User: The target is a MarR family winged helix-turn-helix transcriptional regulator from Maritalea.

Target sequence: MVIPSEHTQKAWAALFRAHTLAHEAIEAELKKARLPNLSWYDVLWELEQTSECGLRAFELQPKLLLPQYGMSRLINRMEAQGLIAKHDCPEDGRGVALSITDQGRKMRRKMWAVYGPAMQKALGEKLSENEMAQLATMLKKLT

Starting nanobody, numbered sequentially along the chain: QVQLQESGGGLVQPGGSLRLSCAASGTTSGLYFMGWYRQAPGKERELVASIAFFRDNRYAESVEGRFTISRDNVKNTLYLQMNSLKPEDTAMYYCRDYDSGSWGQGTQVTVSS

Folding the sequences together gives this model.
């Protein structure tokens, strides 16, 4: 049986707690502003970067920063609010293509105006620029 | 308002290189979420590459390994280094700032023998 080192155990706990606190703080600011949660931002952000053809759900899901377990429900809710559109992919014959609407682009920008400052408060204000750069580098090694 | 101006396009032979620039001006808080797109005649505009603070740069499959997106935040300038150019890279190239929704006017890249 392999037992993780003391440093590995401490790093795991610290990573989990820091993520949880930052995520909750950012979500609270979005909720306070009456904006959708980060799962919606994640979808909008990915679809905004696509060609005008968009992406199918199975192509979109692995690109998301936040894990999605109810992808169909999320997509349906976002379509119902006019933020994304579904259309058939006749060439492929498989699945529904998703694209962002003008309302979706507006929503993403509105959300960023809250999300960005919340991220700065939750993380950016707590470390120096050099420390934040080092943290980003070290975390990239784990992904 | 963010204003974007592309430059660096031109005529080049297959296998050649070009470096596109996109200068940003106006009311901007920086160039943290931007992309390069291209449009050939009769085709839809397609993503070439994007850059953001959240993630590694993204590239279209057709250009990966040949093109490099980069940014100079001091000069508020986005770049696209294009190497090993092919005739199928011929298009009007546009930069976009996602936060303002602004597009540049485009710069033509033509790759022909």
């Amino acid at each position: 049986m392999v037992i993780p080192s003391e440093h590995t155990q401490k790093a795991w706990a610290a990573l989990f707690r820091a993520h949880t606190l930052a995520h909750e703080a950012i979500e609270a600011e979005l909720k306070k502003a009456r904006l959708p949660n980060l799962s919606w931002y994640d979808v909008l952000w990915e679809l905004e970067q696509t060609s005008e053809c968009g992406l199918r759900a199975f192509e979109l899901q692995p690109k998301l920063l936040l894990p999605q377990y109810g992808m169909s429900r999320l997509i349906n809710r976002m379509e119902a609010q006019g933020l994304i559109a579904k259309h058939d992919c006749p060439e492929d014959g498989r699945g529904v293509a998703l694209s962002i609407t003008d309302q979706g682009r507006k929503m993403r920008r509105k959300m960023w105006a809250v999300y960005g400052p919340a991220m700065q408060k939750a993380l950016g204000e707590k470390l120096s620029e050099n420390e934040m750069a080092q943290l980003a580098t070290m975390l990239k090694k784990l992904t | 308002q963010v204003q974007l101006q592309e430059s660096g396009g031109g005529l080049v032979q297959p296998g050649g290189s070009l470096r596109l620039s996109c200068a940003a001006s106006g009311t901007t808080s920086g160039l943290y979420f931007m992309g390069w797109y291209r449009q050939a005649p009769g085709k839809e505009r397609e993503l070439v590459a994007s850059i953001a603070f959240f993630r590694d740069n993204r590239y279209a499959e057709s250009v990966e390994g040949r093109f490099t997106i980069s940014r100079d935040n001091v000069k508020n300038t986005l770049y696209l280094q294009m190497n090993s150019l092919k005739p199928e890279d011929t298009a009007m190239y546009y930069c976009r700032d996602y936060d303002s929704g602004s597009w540049g006017q485009g710069t033509q890249v033509t790759v022909s023998s």

Advisor: All the structures and binding effects discussed here are computed predictions, not measurements.

User: The first candidate is Tyr32→Asn in the binder's CDR1, where the tyrosine packs against the target's Trp112 and hydrogen-bonds to it. What happens?

Advisor: The modelled interaction gets weaker, so the starting sequence remains the working design. Asn32 only grazes Trp112. The binder's Phe33 leaves the target's Gln49 and Arg108 for Trp112, and its Leu47 loses a backbone hydrogen bond to the target's Ser51. Removing the ring seems to let the binder settle less favorably.

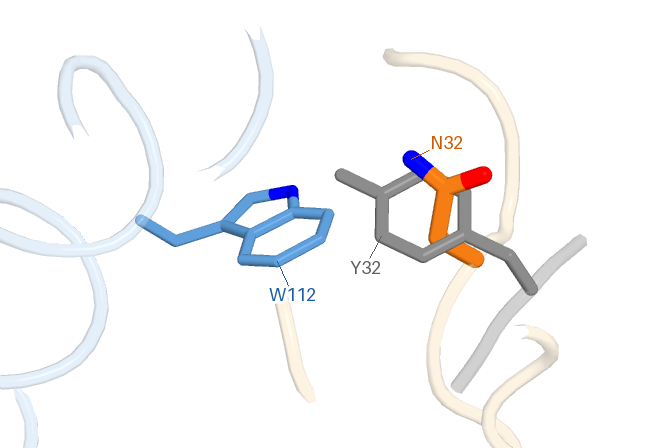
Tyr32→Asn beside the target's Trp112, with the old side chain in gray, the new one in orange and target residues in blue. In every panel, a dashed line is a polar contact in that particular model; the text follows the consensus of the predictions, so the two can differ.

User: What about Phe54→Met + Asp56→Gln in CDR2? Phe54 nestles among the target's Tyr41, Trp45, Trp112, Tyr115 and Met119, while Asp56 forms a salt bridge with its Lys140.

Advisor: This pair is predicted to diminish binding and is dropped. Met54 no longer reaches Tyr41 or Trp45, and Gln56 finds no lasting partner. The binder's Arg55 also loses touch with the target's Lys63 and Leu65. Poorer filling of the aromatic pocket, the missing salt bridge or both could be responsible.

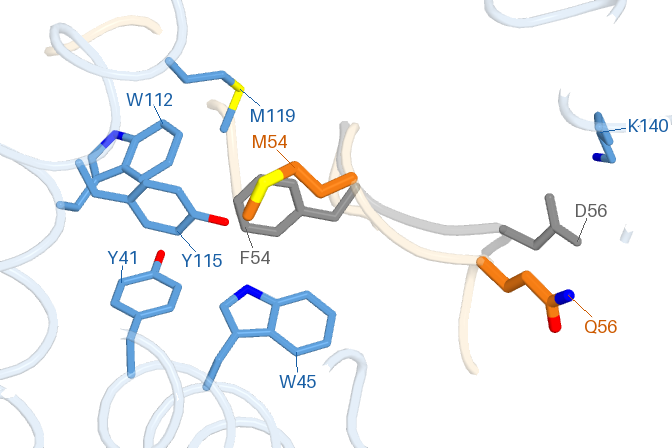
Phe54→Met + Asp56→Gln with the target's Tyr41, Trp45, Trp112, Tyr115, Met119 and Lys140.

User: Next is Phe33→Ala + Tyr98→Phe. Phe33 in CDR1 rests on the target's Trp45, Gln49 and Arg108. Tyr98 in CDR3 lies against the target's Glu48 and Gln49 and makes a backbone hydrogen bond with Arg108.

Advisor: Together they are predicted to destabilize the complex severely, and no reliable binding pose emerges. Alanine removes a whole ring, whereas phenylalanine removes only a hydroxyl. That makes position 33 the likelier cause, though the effects can't be separated.

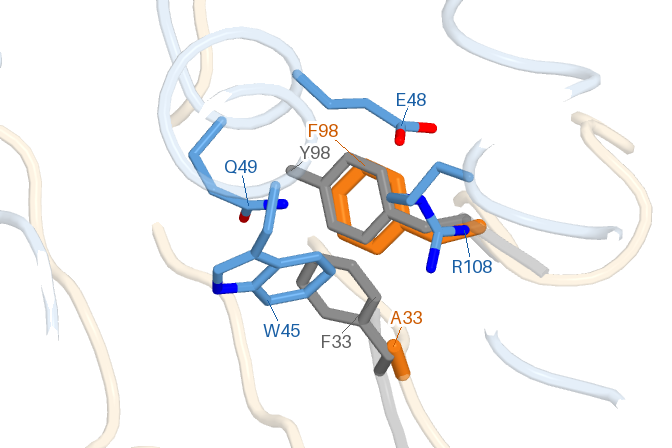
Phe33→Ala + Tyr98→Phe with the target's Trp45, Glu48, Gln49 and Arg108.

User: How does Arg55→Tyr + Arg96→Tyr fare? Arg55 in CDR2 forms salt bridges with the target's Asp42 and Glu46, packs against Trp45 and Leu65, and hydrogen-bonds to the Lys63 backbone. Arg96 in CDR3 sits near a like charge, the target's Arg105.

Advisor: The modelled interaction gets much weaker, with the binder's placement left uncertain. Tyrosine cannot supply the positive charge that suits those two acids, and this probably outweighs any repulsion relieved at position 96.

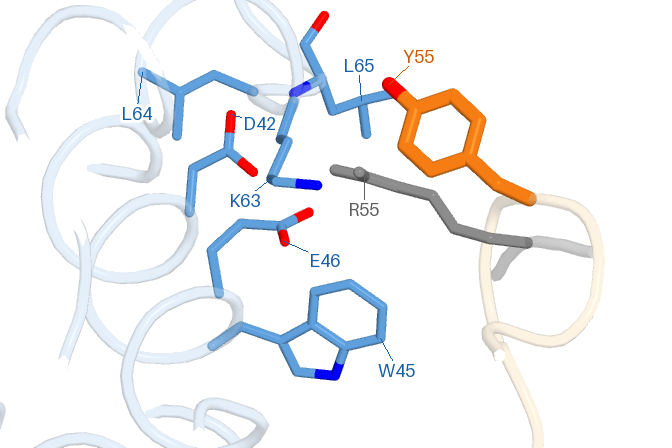
Arg55→Tyr, laid onto the working design's pose, with the target's Asp42, Trp45, Glu46, Lys63 and Leu65.

User: And Phe54→Tyr + Asp56→Leu? These replace the binder's ring in the aromatic pocket and the acid paired with the target's Lys140.

Advisor: A large loss of binding is predicted, and there is no trustworthy pose to inspect. Leucine cannot form the salt bridge and puts a greasy group near a charge, which may be costly. This pair alone can't tell us what the tyrosine's hydroxyl does.

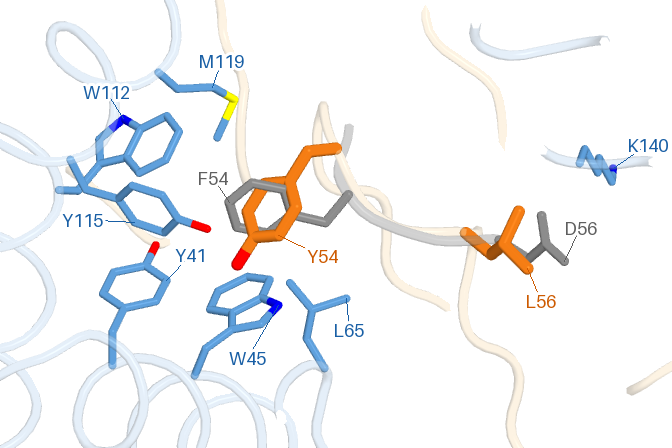
Phe54→Tyr + Asp56→Leu with the target's Tyr41, Trp45, Tyr115, Met119 and Lys140.

User: What does Tyr98→Asp do by itself, at the binder position that lies against the target's Glu48 and Gln49?

Advisor: It is predicted to destabilize the complex badly enough that no dependable pose is found. Aspartate gives up the ring's broad packing surface and would bring a negative charge close to Glu48. Both plausibly hurt.

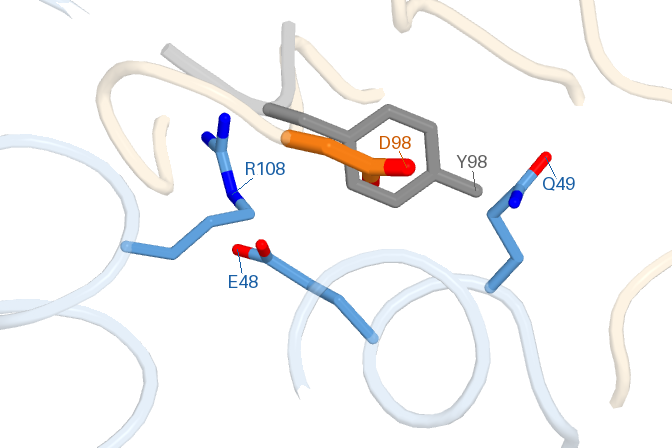
Tyr98→Asp, laid onto the working design's pose, with the target's Glu48, Gln49 and Arg108.

User: Consider Tyr32→Asn + Arg55→Gly, which changes the binder's contacts with the target's Trp112 and with its Asp42 and Glu46.

Advisor: Predicted binding falls sharply, and the binder has no convincing position. Tyr32→Asn alone did less harm and kept a pose, so the extra damage points to Arg55→Gly. Glycine removes the salt bridges and side-chain packing, and may also loosen the loop.

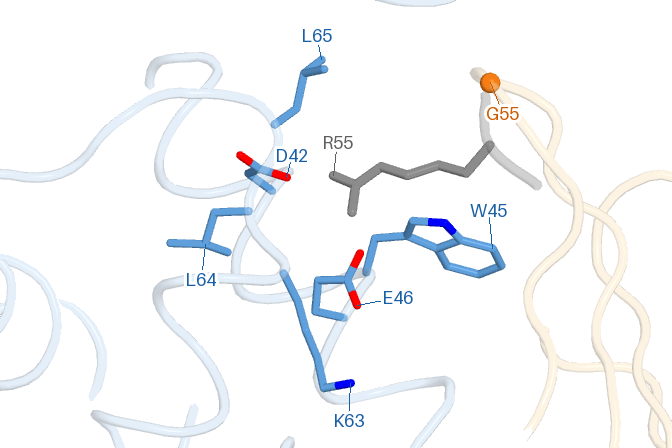
Arg55→Gly with the target's Asp42, Trp45, Glu46, Lys63 and Leu65.

User: Ala52 in the binder's CDR2 touches the target's Trp45. What comes of Ala52→Leu?

Advisor: The modelled interaction becomes far weaker and yields no credible pose. The alanine's methyl group already meets Trp45, so there is probably no room for a larger, branched side chain.

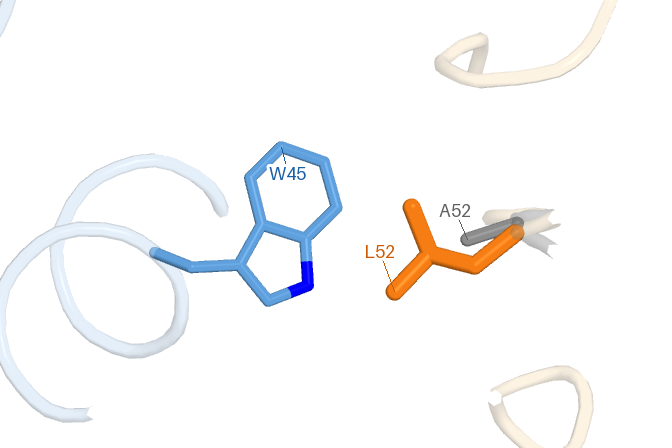
Ala52→Leu beside the target's Trp45.

User: Its neighbor Phe53 has no consistent contact with the target. What about Phe53→Ser?

Advisor: Predicted binding is essentially unchanged, and the working design stays as it is. Ser53 also makes no lasting contact, which likely explains the tolerance. The binder's Phe54 loses its packing on the target's Trp112 at no evident cost.

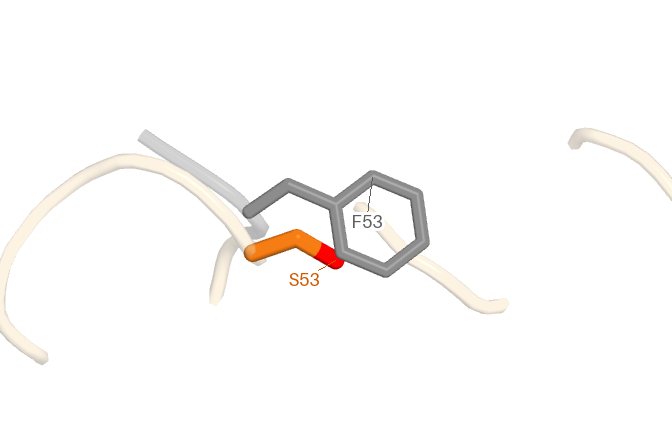
Phe53→Ser, with no target residue close enough to be drawn.

User: Next comes Tyr32→Glu + Tyr98→Leu. The first tyrosine meets the target's Trp112, and the second its Glu48, Gln49 and Arg108.

Advisor: These mutations are predicted to diminish binding greatly, leaving the pose unresolved. Leucine may be a poor substitute for a flat ring, and glutamate may be unwelcome beside Trp112. Either could account for the result.

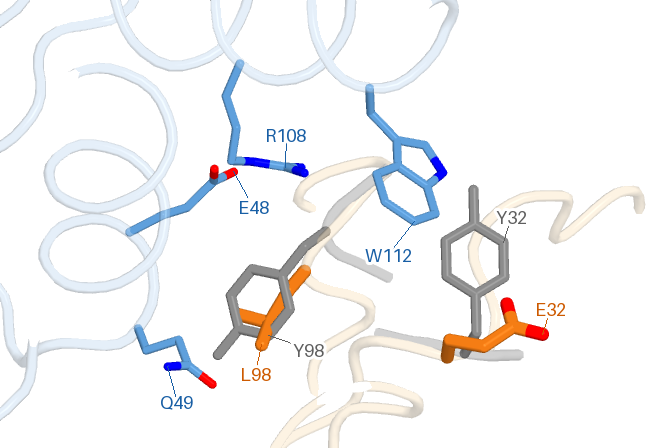
Tyr32→Glu + Tyr98→Leu with the target's Glu48, Gln49, Arg108 and Trp112.

User: What happens with Phe33→Ala + Asp99→Pro? Phe33 packs on the target's Trp45, Gln49 and Arg108, and Asp99 in CDR3 forms a salt bridge with that same arginine.

Advisor: The complex is predicted to be far less stable, with no well-defined arrangement. Both side chains that engage Arg108 are gone, and proline could distort CDR3. Each candidate with Ala33 has lost its pose, which suggests the ring matters, although the mutation never appears alone.

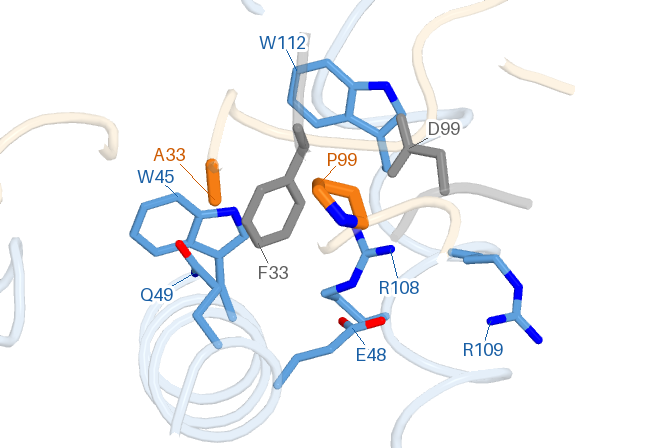
Phe33→Ala + Asp99→Pro with the target's Trp45, Gln49 and Arg108.

User: How about Phe54→Val + Arg58→Lys? Phe54 occupies the aromatic pocket. Arg58, also in CDR2, forms a salt bridge with the target's Glu46 while sitting near its positively charged Lys63.

Advisor: The modelled interaction gets much weaker. Lys58 keeps the salt bridge, but Val54 reaches only the target's Trp112 and Met119. The binder's Phe33 again slides from Gln49 and Arg108 toward Trp112. An underfilled pocket is the likelier explanation, though the lysine may contribute.

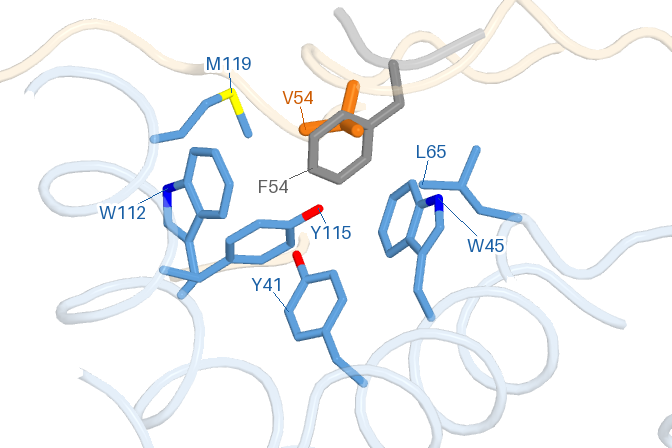
Phe54→Val with the target's Tyr41, Trp45, Trp112, Tyr115 and Met119.

User: And Thr28→Ile + Phe54→Tyr? Thr28 in CDR1 makes no regular target contact, while Phe54 is the ring surrounded by the target's Tyr41, Trp45, Trp112, Tyr115 and Met119.

Advisor: This pair is predicted to boost binding and becomes the working design. Tyr54 loses the Trp112 contact but keeps the other packing and adds a hydrogen bond to Tyr115. Ile28 stays clear of the target. The new bond is an appealing explanation, but an indirect effect of Ile28 can't be excluded. The earlier loss with Tyr54 may therefore reflect Leu56, or the absence of Ile28.

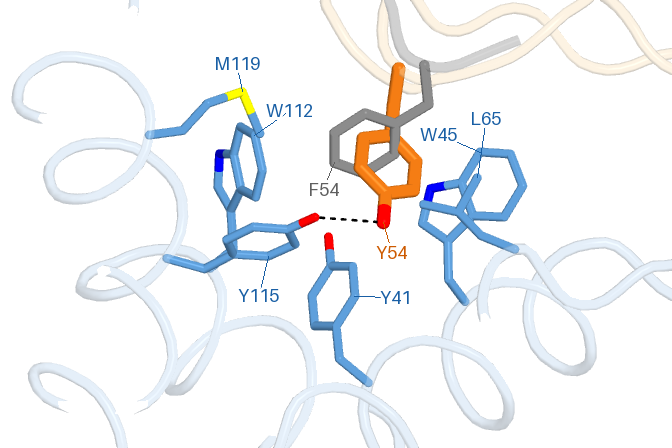
Phe54→Tyr with the target's Tyr41, Trp45, Trp112, Tyr115 and Met119.

User: On that design, what does Arg58→Trp + Arg96→Gln do? Arg58 pairs with the target's Glu46, and both arginines sit near positive target residues, Lys63 and Arg105 respectively.

Advisor: It is predicted to destabilize the complex markedly, and the pose becomes unreliable. Losing the Glu46 salt bridge and having to accommodate a bulky tryptophan may cost more than reduced repulsion saves. Gln96 can't be judged separately.

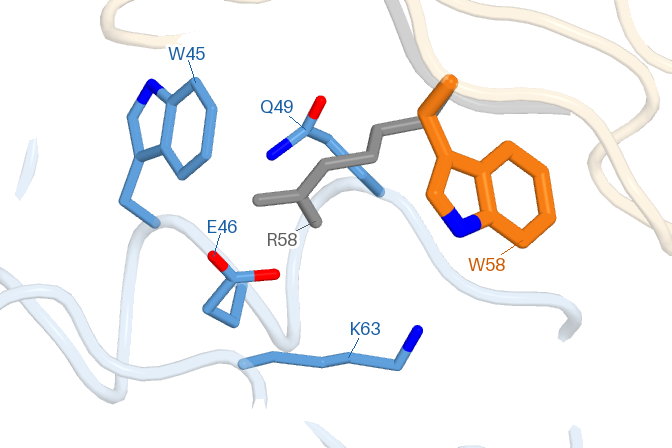
Arg58→Trp, laid onto the working design's pose, with the target's Trp45, Glu46, Gln49 and Lys63.

User: What about Tyr32→Asn in the present working design, where the binder's Tyr32 has no persistent target contact?

Advisor: Here the modelled interaction gets stronger, and Asn32 joins the working design. It just brushes the target's Trp112, and the binder's Ser50 loses some packing on the target's Gln49, so the contacts don't explain the gain. The contrast with the first candidate may arise because the tyrosine no longer had a Trp112 interaction to lose.

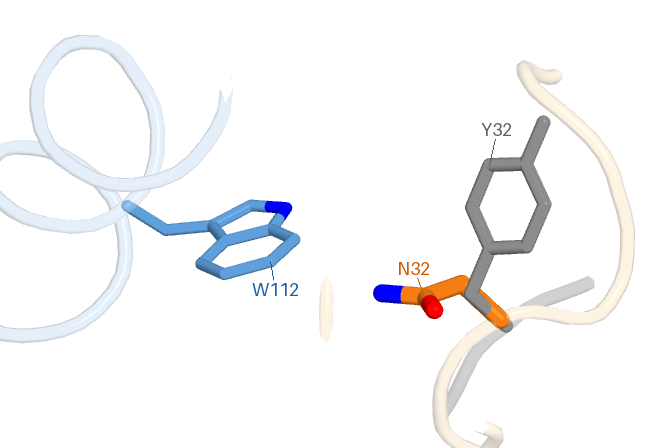
Tyr32→Asn beside the target's Trp112.

User: Then what of Asn32→Asp, changing the binder residue that now lightly touches the target's Trp112?

Advisor: Binding is predicted to diminish steeply, so Asn32 stays. Asp32 holds no contact. The binder's Tyr54 loses its hydrogen bond to the target's Tyr115, and its Phe33 moves from Gln49 to Trp112. Since asparagine and aspartate are nearly the same size, the negative charge is the likely cause, consistent with the earlier Glu32 candidate.

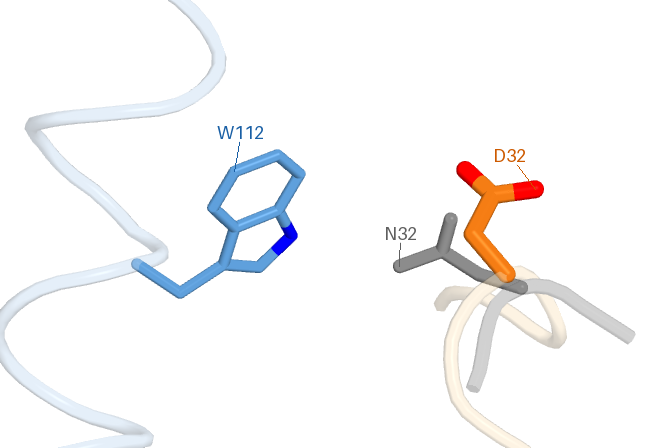
Asn32→Asp beside the target's Trp112.

User: How does Asp99→Val + Gly101→Trp in CDR3 fare? Asp99 has its salt bridge with the target's Arg108, and Gly101 hardly reaches its Arg109.

Advisor: The modelled interaction weakens greatly. Trp101 packs on the target's Arg105, Lys106 and Arg109, and Val99 makes a backbone hydrogen bond with Arg109. However, the salt bridge is gone, and the binder's Tyr54 loses both its packing and its hydrogen bond with Tyr115. The new contacts seem to come at the expense of more valuable ones.

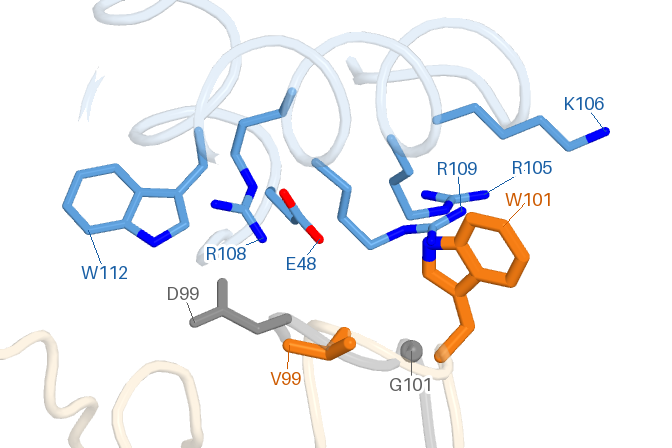
Asp99→Val + Gly101→Trp with the target's Arg105, Lys106, Arg108 and Arg109.

User: And Arg58→Asn + Gly101→Gln? Arg58 pairs with the target's Glu46 near Lys63, while Gly101 sits at the fringe of its Arg109.

Advisor: These are predicted to diminish binding and are not kept. Gln101 packs on the target's Arg105 and Arg109 and hydrogen-bonds to the latter, but Asn58 only skims Gln49 and Lys63. The gains in CDR3 apparently don't repay the lost Glu46 salt bridge.

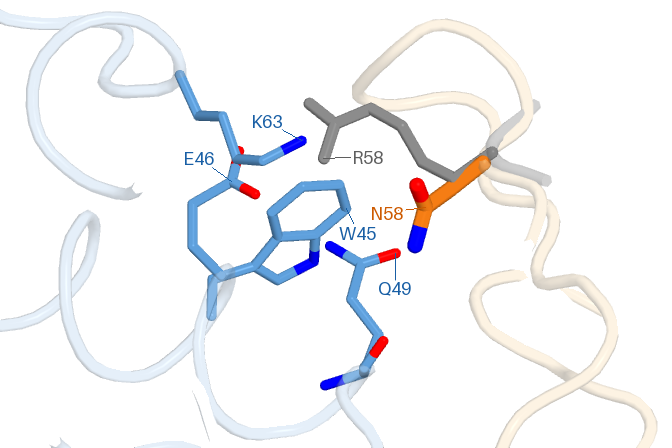
Arg58→Asn with the target's Trp45, Glu46, Gln49 and Lys63.

User: Which design comes out best overall?

Advisor: The working design with Thr28→Ile + Tyr32→Asn + Phe54→Tyr. It is predicted to bind much more strongly than the start, and its interface is modelled with confidence.

Final sequence: QVQLQESGGGLVQPGGSLRLSCAASGTISGLNFMGWYRQAPGKERELVASIAFYRDNRYAESVEGRFTISRDNVKNTLYLQMNSLKPEDTAMYYCRDYDSGSWGQGTQVTVSS

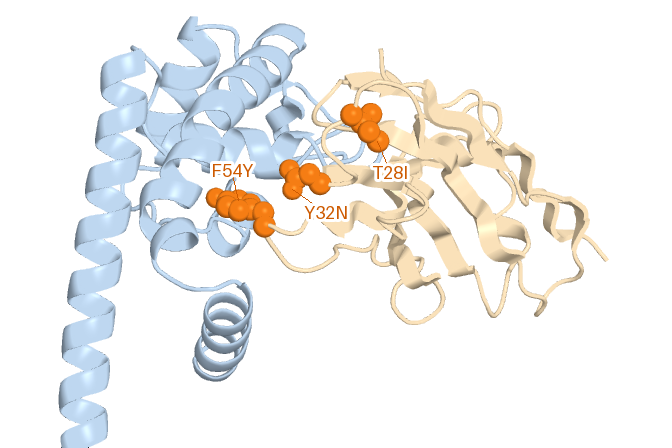
The final complex, with the target in pale blue, the binder in pale orange and the side chains that differ from the start as orange spheres.

User: What does this target want from a binder?

Advisor: The predictions favor an aromatic ring at binder position 54, filling the pocket of the target's Tyr41, Trp45, Tyr115 and Met119. Tyrosine, in the company of Ile28, does best and can hydrogen-bond to Tyr115. They also favor keeping the binder's Phe33 and Tyr98 rings against the target's Trp45, Glu48, Gln49 and Arg108, with a small residue at position 52. The framework's Tyr37 and Leu47, together with Ser50, add hydrogen bonds along the target's Glu48 to Ser51, though none was varied.

Around that core, the predictions favor matched charges: binder Arg55 with the target's Asp42 and Glu46, Arg58 with Glu46, Asp56 with Lys140, and Asp99 with Arg108. These preferences rest on paired mutations, so their individual weights are uncertain. Position 53 tolerates serine, and position 32 prefers neutral asparagine once Ile28 and Tyr54 are present.

The predictions argue against an acid at binder position 32 or 98, added bulk at 52, a smaller nonaromatic residue at 54, and trading salt bridges for extra contacts at the edge of the interface.